The target was the heme ABC exporter ATP-binding protein CcmA from Alphaproteobacteria.

Target sequence: MTNIPLIETNALSFERGGREIASNISIVLNKGEAIFVKGKNGSGKTTFLRCLVGFVPISSGSILWWGKKTFPFLYKKGPIVAWLGHLNALKSVMSVKDNLNFYADIWRVERKIVNNAIELLSFEQYLDFPVSWLSAGEKRRLSIIRLMFCPAKVWLLDEPSSFLDEFNREQLKKIMRNHVDSEGSIICSTHDDINISNSKTLILG

Starting nanobody, numbered sequentially along the chain: QVQLQESGGGLVQPGGSLRLSCAASGSILSFFFMGWYRQPPGKQREWVATILNNDVEFYADSVKGRFAISRDNAKNTVYLQMNDLKPEDTAVYYCNADDGDTESWGQGTQVTVSS

Co-folded model of the target and the binder:
Amino acid sequence: MTNIPLIETNALSFERGGREIASNISIVLNKGEAIFVKGKNGSGKTTFLRCLVGFVPISSGSILWWGKKTFPFLYKKGPIVAWLGHLNALKSVMSVKDNLNFYADIWRVERKIVNNAIELLSFEQYLDFPVSWLSAGEKRRLSIIRLMFCPAKVWLLDEPSSFLDEFNREQLKKIMRNHVDSEGSIICSTHDDINISNSKTLILG
Amino acid sequence: QVQLQESGGGLVQPGGSLRLSCAASGSILSFFFMGWYRQPPGKQREWVATILNNDVEFYADSVKGRFAISRDNAKNTVYLQMNDLKPEDTAVYYCNADDGDTESWGQGTQVTVSS
């Protein structure tokens, strides 16, 4: 059904430490659409994204994924969501190559697709390095490679351009546009202005 | 930061069984991945098994069919049932949790398989 929203919130409210951080948030995320979440630090951007995946309980309202109240972790064919947070969540005890192969195996992604993502970001020279040798910017580029081959249709991105220089920030913007243009969907917390034609803005705080 | 505490290690003869437990200080529903790693003597830490939020399980080839990962959300605990243990399974076993931003590690529990 091409008309069912991927994510819908209705009068969503949540708290941190017993204090209401945000209230009455209603959004609809459709296929091929992006929502940019704006607000100052502490306005609840990260908490909102974690509410969507069920990591933080809501205080009132509802969240629907494909019209259902339960986050669809219980799917049969792979991840529903690709997550890129403030930090990179790389497997610190593994090499770059082993990190990529680990996610590819879990997500049942063909090595050709993984190799294409590596090539697009010119990361071949790092494959045998332990992840611990990478700079913060290189770790972020690795996480973007992982994002590119993740088969999930919905991307939840929390300040995704952190640690990137201007060149790689522009590459990230292109990757995001291509995802939306290919009928993927994004919710992204960011201070940047990212021009995606099929997008909306949610302001918190 | 969630705290992870492994238990259930020990000395066992080849062919024996052990069940490892990993108790978390908070809700394990807050992680995309939980899993087990091990560090054999003189070797680097290696992946053993992972369980996803949807209870889908993944195993390293060396342990498939012998080990089973599971979890109890009410007790915030992840388990590793290890059957048909072999001397090459001797290692310190570590619990790992991954919330999409960071990974957390336990302190490890020693498993020794020796006749």

All structures and binding effects described here were predicted by computation, not measured.

## Trial 1: positions 29 and 32

The predicted effect of Leu29→Met + Phe32→Pro on binding was strongly unfavorable, so the starting design remained the running best. In the binder's CDR1, Phe32 had rested against the target's Val53, Phe55 and Trp83, while Leu29 only grazed the surface. Neither replacement held a stable contact. Losing an aromatic ring from a hydrophobic patch was the likelier cause, although the swaps were not tested separately.

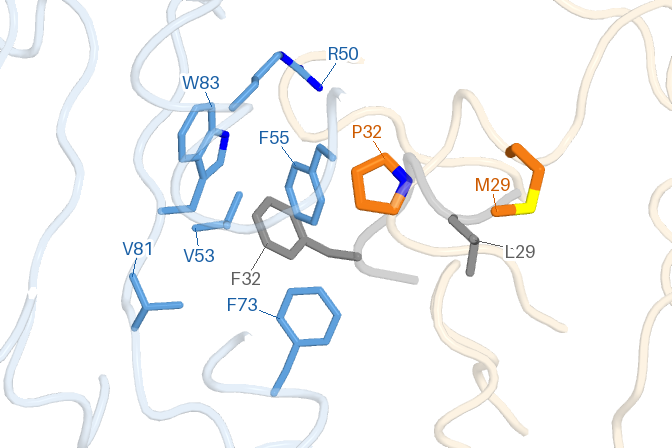
Leu29→Met + Phe32→Pro near the target's Val53, Phe55 and Trp83, with old side chains in gray, new ones in orange and target residues in blue. Each close-up shows one of several predicted models, with close polar atoms joined by dashes; some don't hold up in repeat predictions, and the text doesn't count them.

## Trial 2: position 33

Predicted affinity after Phe33→Asn stood far below that of the running best. This CDR1 ring had packed against the target's Tyr103 and Ile106, and with asparagine no reliable binding pose emerged. A small polar amide was probably a poor cover for these hydrophobic helix residues.

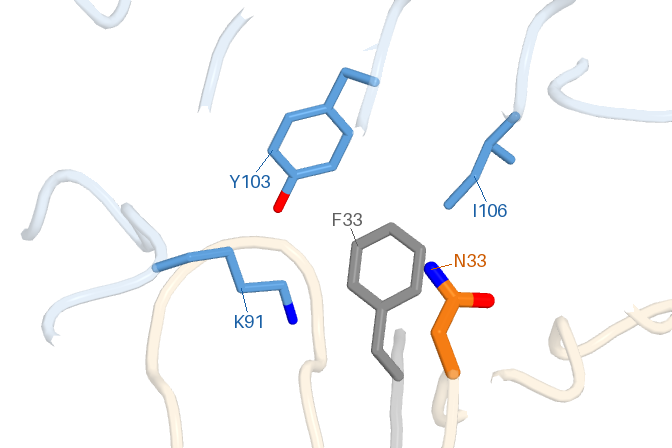
Phe33→Asn with the target's Lys91, Tyr103 and Ile106.

## Trial 3: positions 30 and 31

Variant Ser30→Ile + Phe31→Tyr was predicted to enhance affinity and became the running best. Ser30 had hydrogen-bonded to the backbone of the target's Phe55, whereas isoleucine packed against that residue. Position 31 only brushed Phe55 with either ring. In CDR2, the binder's Thr50 gained contact with the target's Phe102, and Asn54 moved from the target's Phe73 to Tyr75. Added nonpolar contact may have helped, but neither swap could be credited alone.

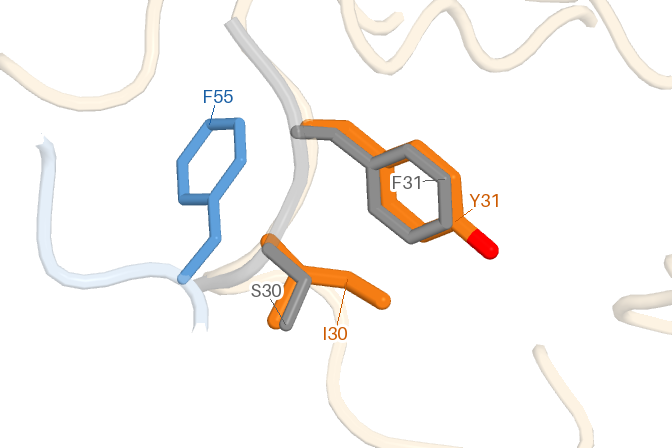
Ser30→Ile + Phe31→Tyr beside the target's Phe55.

## Trial 4: positions 52 and 54

For Leu52→Trp + Asn54→Val, the computed effect on binding was highly unfavorable. Tryptophan reached the target's Pro79, Ile106 and Trp107, where leucine had hardly met Ile106. Valine kept Asn54's contact with the target's Leu74 but lost the packing and hydrogen bond to Tyr75. The binder's Thr50 and Asn53 also lost contacts, suggesting that the added bulk or the missing amide had unsettled CDR2.

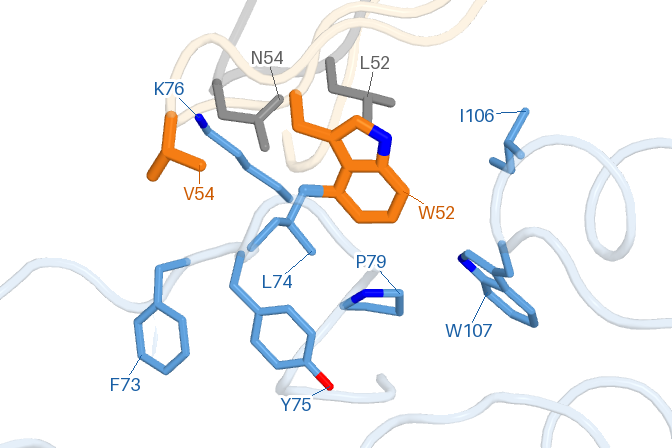
Leu52→Trp + Asn54→Val with the target's Leu74, Tyr75, Pro79, Ile106 and Trp107.

## Trial 5: position 101

Modelled affinity after Asp101→Asn fell below that of the running best. This CDR3 aspartate had formed a salt bridge with the target's Arg50 and hydrogen bonds with Trp83 and the backbone of His86 and Ala89. Asparagine kept the backbone bonds and added one to Leu87, but lost Arg50 and Trp83. Because the side chains were nearly the same shape, the result pointed to the negative charge.

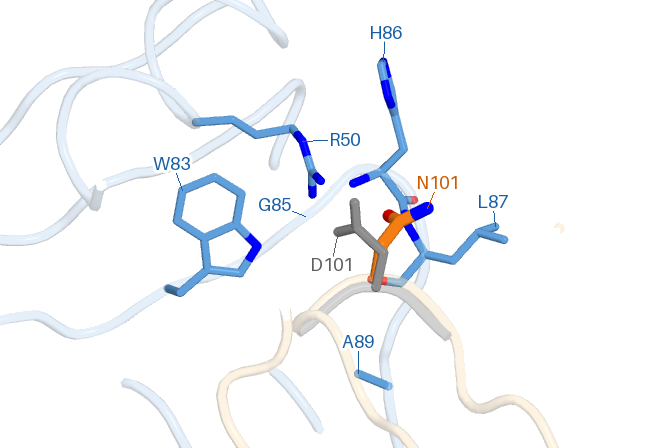
Asp101→Asn among the target's Arg50, Trp83, His86, Leu87 and Ala89.

## Trial 6: positions 32 and 103

Variant Phe32→His + Glu103→Thr was computed to lower affinity sharply. Histidine left the target's Val53, Phe55 and Trp83 for Phe73. In CDR3, threonine touched the target's Ala89 but gave up glutamate's hydrogen bonds to Ser92. A more polar ring on a hydrophobic patch and a side chain too short for its partner were both plausible costs.

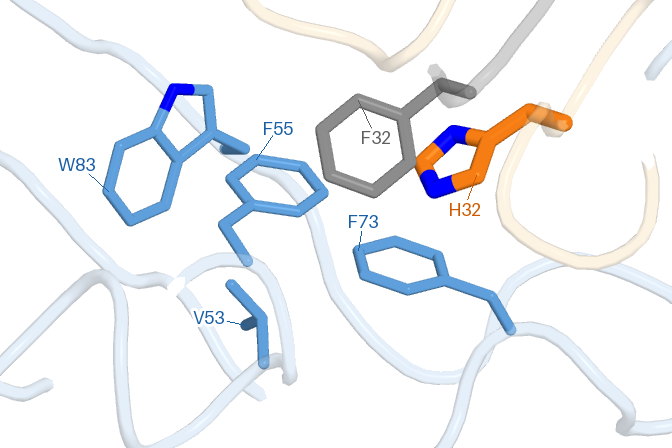
Phe32→His with the target's Val53, Phe55, Phe73 and Trp83.

## Trial 7: positions 101 and 102

The modelled effect of Asp101→His + Thr102→Phe on binding was severely unfavorable. Asp101 had been paired with the target's Arg50, and Thr102 had lain against its Leu87. With rings at both positions, the binder could not be placed with confidence. Lost charge and crowding were possible causes, but there were no contacts to distinguish them.

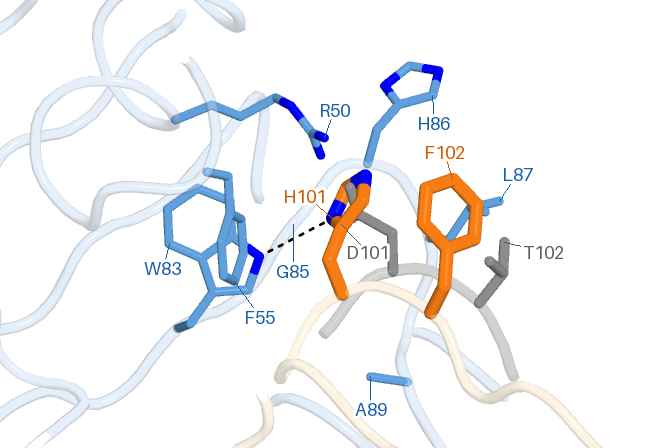
Asp101→His + Thr102→Phe near the target's Arg50, Trp83, His86 and Leu87.

## Trial 8: positions 32 and 100

Expected affinity after Phe32→Ile + Gly100→Arg lay well below that of the running best. Isoleucine held the target's Phe55 and reached Phe73 but let go of Val53 and Trp83. Arginine packed on Trp83 in place of glycine's backbone hydrogen bond to it. A branched side chain may have been a poor substitute for the flat ring, or CDR3 may have needed glycine's flexibility.

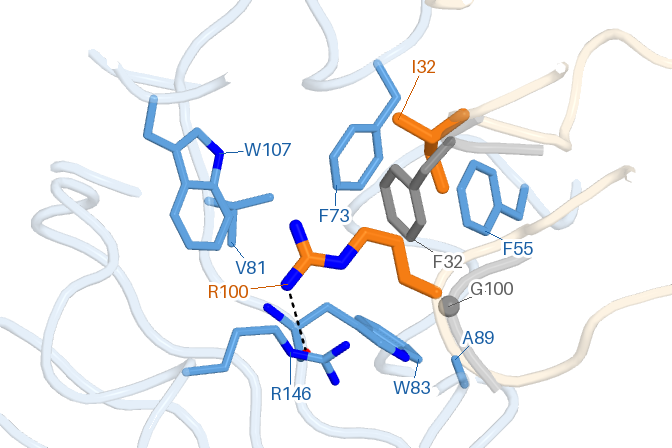
Phe32→Ile + Gly100→Arg with the target's Phe55, Phe73 and Trp83.

## Trial 9: positions 54 and 99

Variant Asn54→Pro + Asp99→Gly was modelled as greatly weakening affinity. Proline, which cannot donate a hydrogen bond, touched the target's Phe73 instead of Leu74 and Tyr75. Position 99 made only marginal contact before and after. The binder's Tyr37, Trp47 and Thr50 also lost or changed partners, so altered loop shapes may have shifted the wider interface.

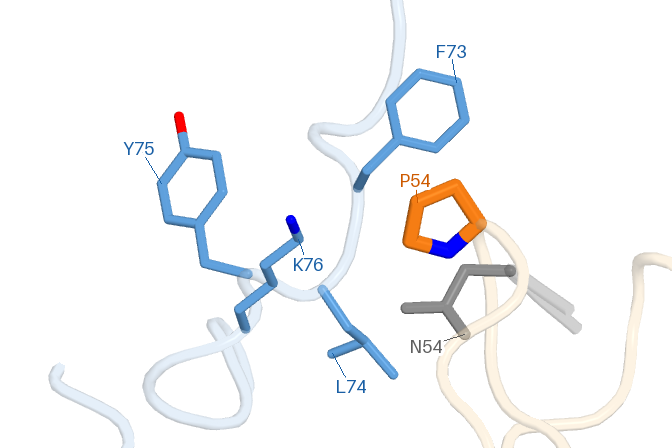
Asn54→Pro beside the target's Phe73, Leu74 and Tyr75.

## Trial 10: positions 32 and 99

The expected effect of Phe32→Leu + Asp99→Lys on binding was unfavorable. Leucine traded the target's Val53, Phe55 and Trp83 for Phe73, while lysine packed on Phe55, which aspartate had only skimmed. The binder's Ile30 lost its own hold on Phe55. No substitute at position 32 had preserved the phenylalanine's contacts, although each had come with another swap.

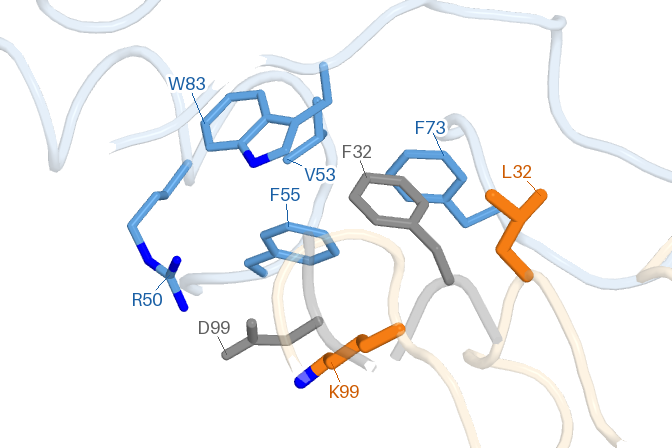
Phe32→Leu + Asp99→Lys with the target's Arg50, Val53, Phe55, Phe73 and Trp83.

## Trial 11: position 53

Computed affinity after Asn53→Asp dropped far below that of the running best. Asparagine had lain against the target's Phe73 and Leu74, and aspartate kept only Phe73. Its CDR2 neighbor Asn54 also slipped from the target's Leu74 and Tyr75 to Phe73. A charge is costly to strip of water, and this nonpolar stretch probably offered nothing in return.

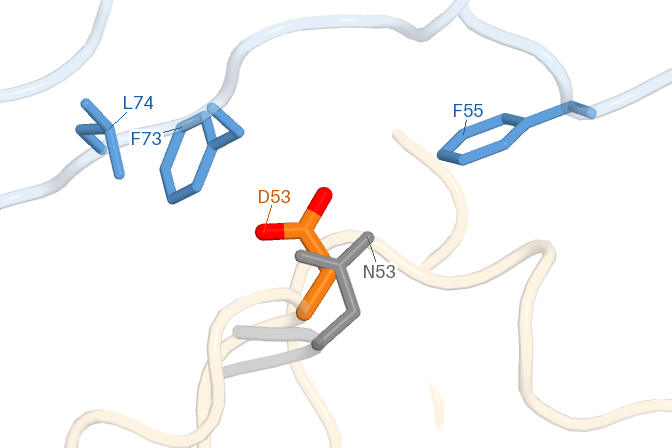
Asn53→Asp next to the target's Phe73 and Leu74.

## Trial 12: position 101

Variant Asp101→Trp was expected to reduce affinity substantially. The indole packed against the target's Arg50, Val53, Trp83 and Gly85, but aspartate's salt bridge and hydrogen bonds were gone, and the binder's Phe32 lost the target's Val53. Together with the asparagine and histidine variants, this suggested a site that needed a small acid and could not be satisfied by bulk.

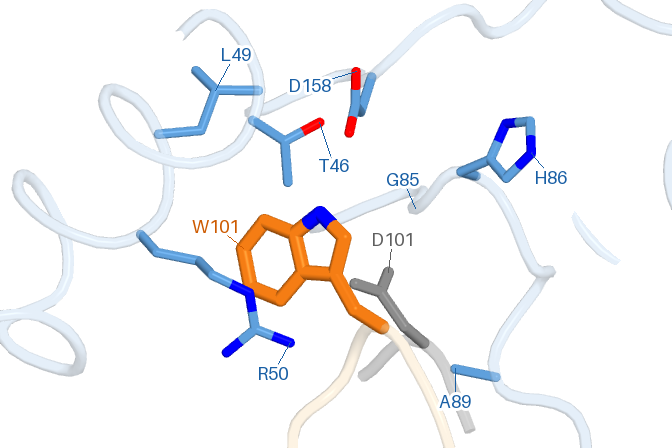
Asp101→Trp among the target's Arg50, Gly85, His86 and Ala89.

## Trial 13: positions 50 and 56

For Thr50→Ser + Val56→Phe, the predicted effect on binding was unfavorable. These CDR2 residues had packed on the target's Phe102 and Lys76, respectively, and both contacts faded. Serine lacked threonine's methyl group, and phenylalanine gained no partner despite its size. Either could have loosened the fit.

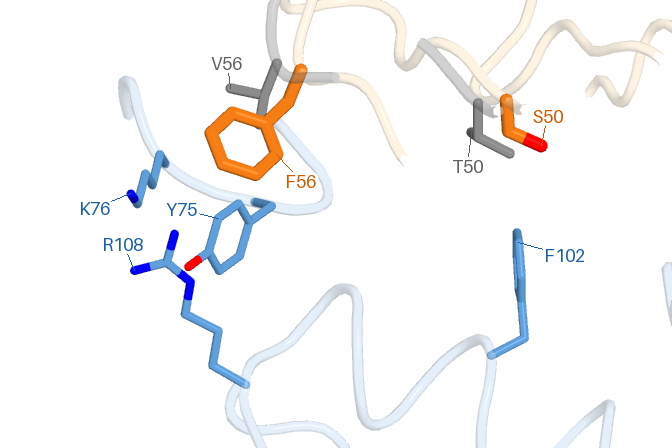
Thr50→Ser + Val56→Phe with the target's Lys76, Phe102 and Arg108.

## Trial 14: position 33

Predicted affinity after Phe33→Val stood far beneath that of the running best. Valine lost the target's Tyr103 and Ile106 and only grazed Lys91. With both a polar and a hydrophobic smaller residue faring badly here, the site appeared to need the ring's reach as well as its nonpolar character.

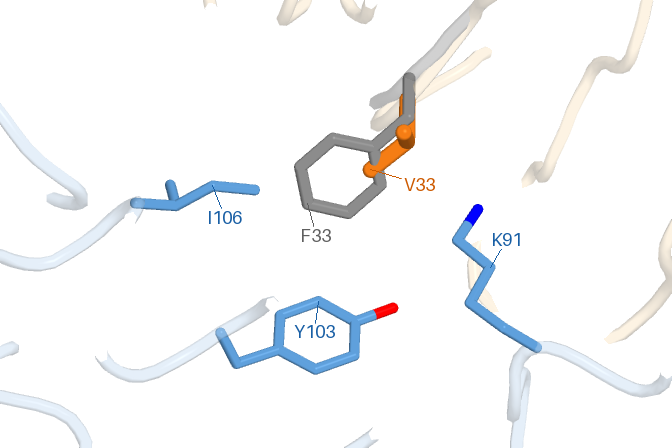
Phe33→Val with the target's Lys91, Tyr103 and Ile106.

## Trial 15: positions 30 and 102

Variant Ile30→Tyr + Thr102→Ser was predicted to lower affinity. Tyrosine packed on the target's Phe55 just as isoleucine had, so the contacts explained little at that position. Serine kept only a faint touch on the target's Leu87, making the loss of threonine's methyl group a possible cause.

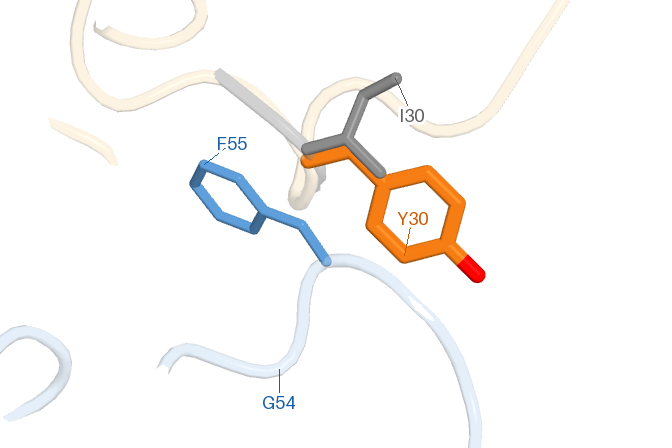
Ile30→Tyr beside the target's Gly54 and Phe55.

## Trial 16: position 56

The computed effect of Val56→Glu on binding was favorable, and this variant became the running best. Valine had rested on the target's Lys76, whereas glutamate formed a salt bridge with its Arg108. The binder's Asp99 also regained a backbone hydrogen bond to the target's Arg50. Unlike the aspartate at position 53, this acid found a positive partner, which probably accounted for the gain.

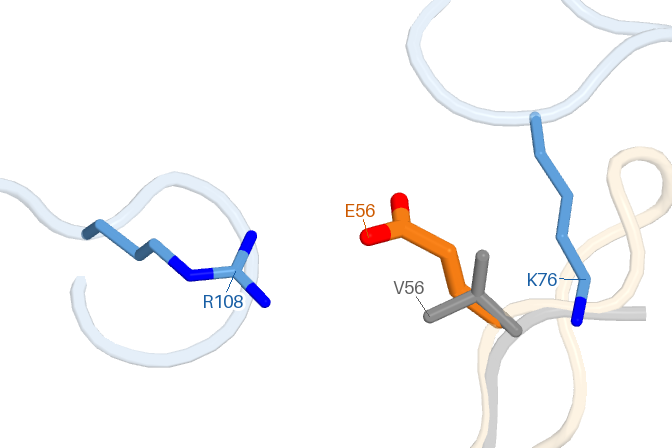
Val56→Glu with the target's Lys76 and Arg108.

## Trial 17: positions 30 and 58

Modelled affinity after Ile30→Lys + Phe58→Thr rose above that of the running best, and both swaps were kept. Lysine still packed on the target's Phe55. In CDR2, threonine retained phenylalanine's contact with the target's Ile106 and added Asp105. The binder's Trp47 shifted from the target's Met94 to Asp105, and Thr50 from Phe102 to Ile106. The smaller residue may have let this face settle against the target's helix, though neither swap was tried alone.

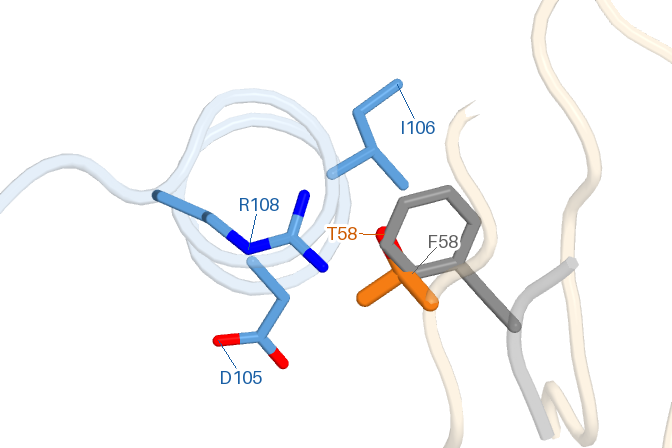
Phe58→Thr with the target's Asp105, Ile106 and Arg108.

## The overall best design

The design from trial 17 was the best overall. It differed from the start by Ser30→Lys + Phe31→Tyr + Val56→Glu + Phe58→Thr and was predicted to bind far better, with a confidently modelled interface.

Final sequence: QVQLQESGGGLVQPGGSLRLSCAASGSILKYFFMGWYRQPPGKQREWVATILNNDEETYADSVKGRFAISRDNAKNTVYLQMNDLKPEDTAVYYCNADDGDTESWGQGTQVTVSS

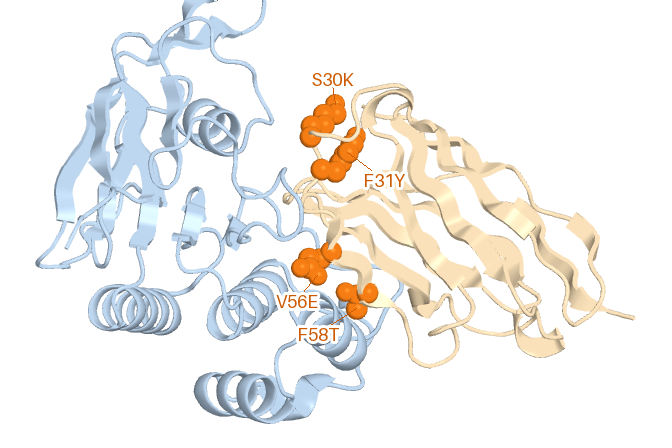
The final complex, with the target in pale blue, the binder in pale orange and side chains that differ from the start as orange spheres.

The predictions favored phenylalanine at binder positions 32 and 33, the first covering the target's Val53, Phe55 and Trp83, and the second its Tyr103 and Ile106. They also favored acids with positive partners: the binder's Asp101 with the target's Arg50, and Glu56 with Arg108. The binder's Asp98 and Glu103 paired with the target's Lys91, though neither was tested alone.

Along the target loop beginning at Phe73, the models preferred neutral asparagines at binder positions 53 and 54. Higher-ranked designs also carried isoleucine or lysine at 30 against the target's Phe55, and threonine at 58 against its Asp105 and Ile106, always introduced with another swap.

The changes to avoid, by these predictions, were shrinking the CDR1 rings at 32 and 33, neutralizing or enlarging Asp101, placing an unpaired acid at 53, and adding bulk at the expense of salt bridges or hydrogen bonds.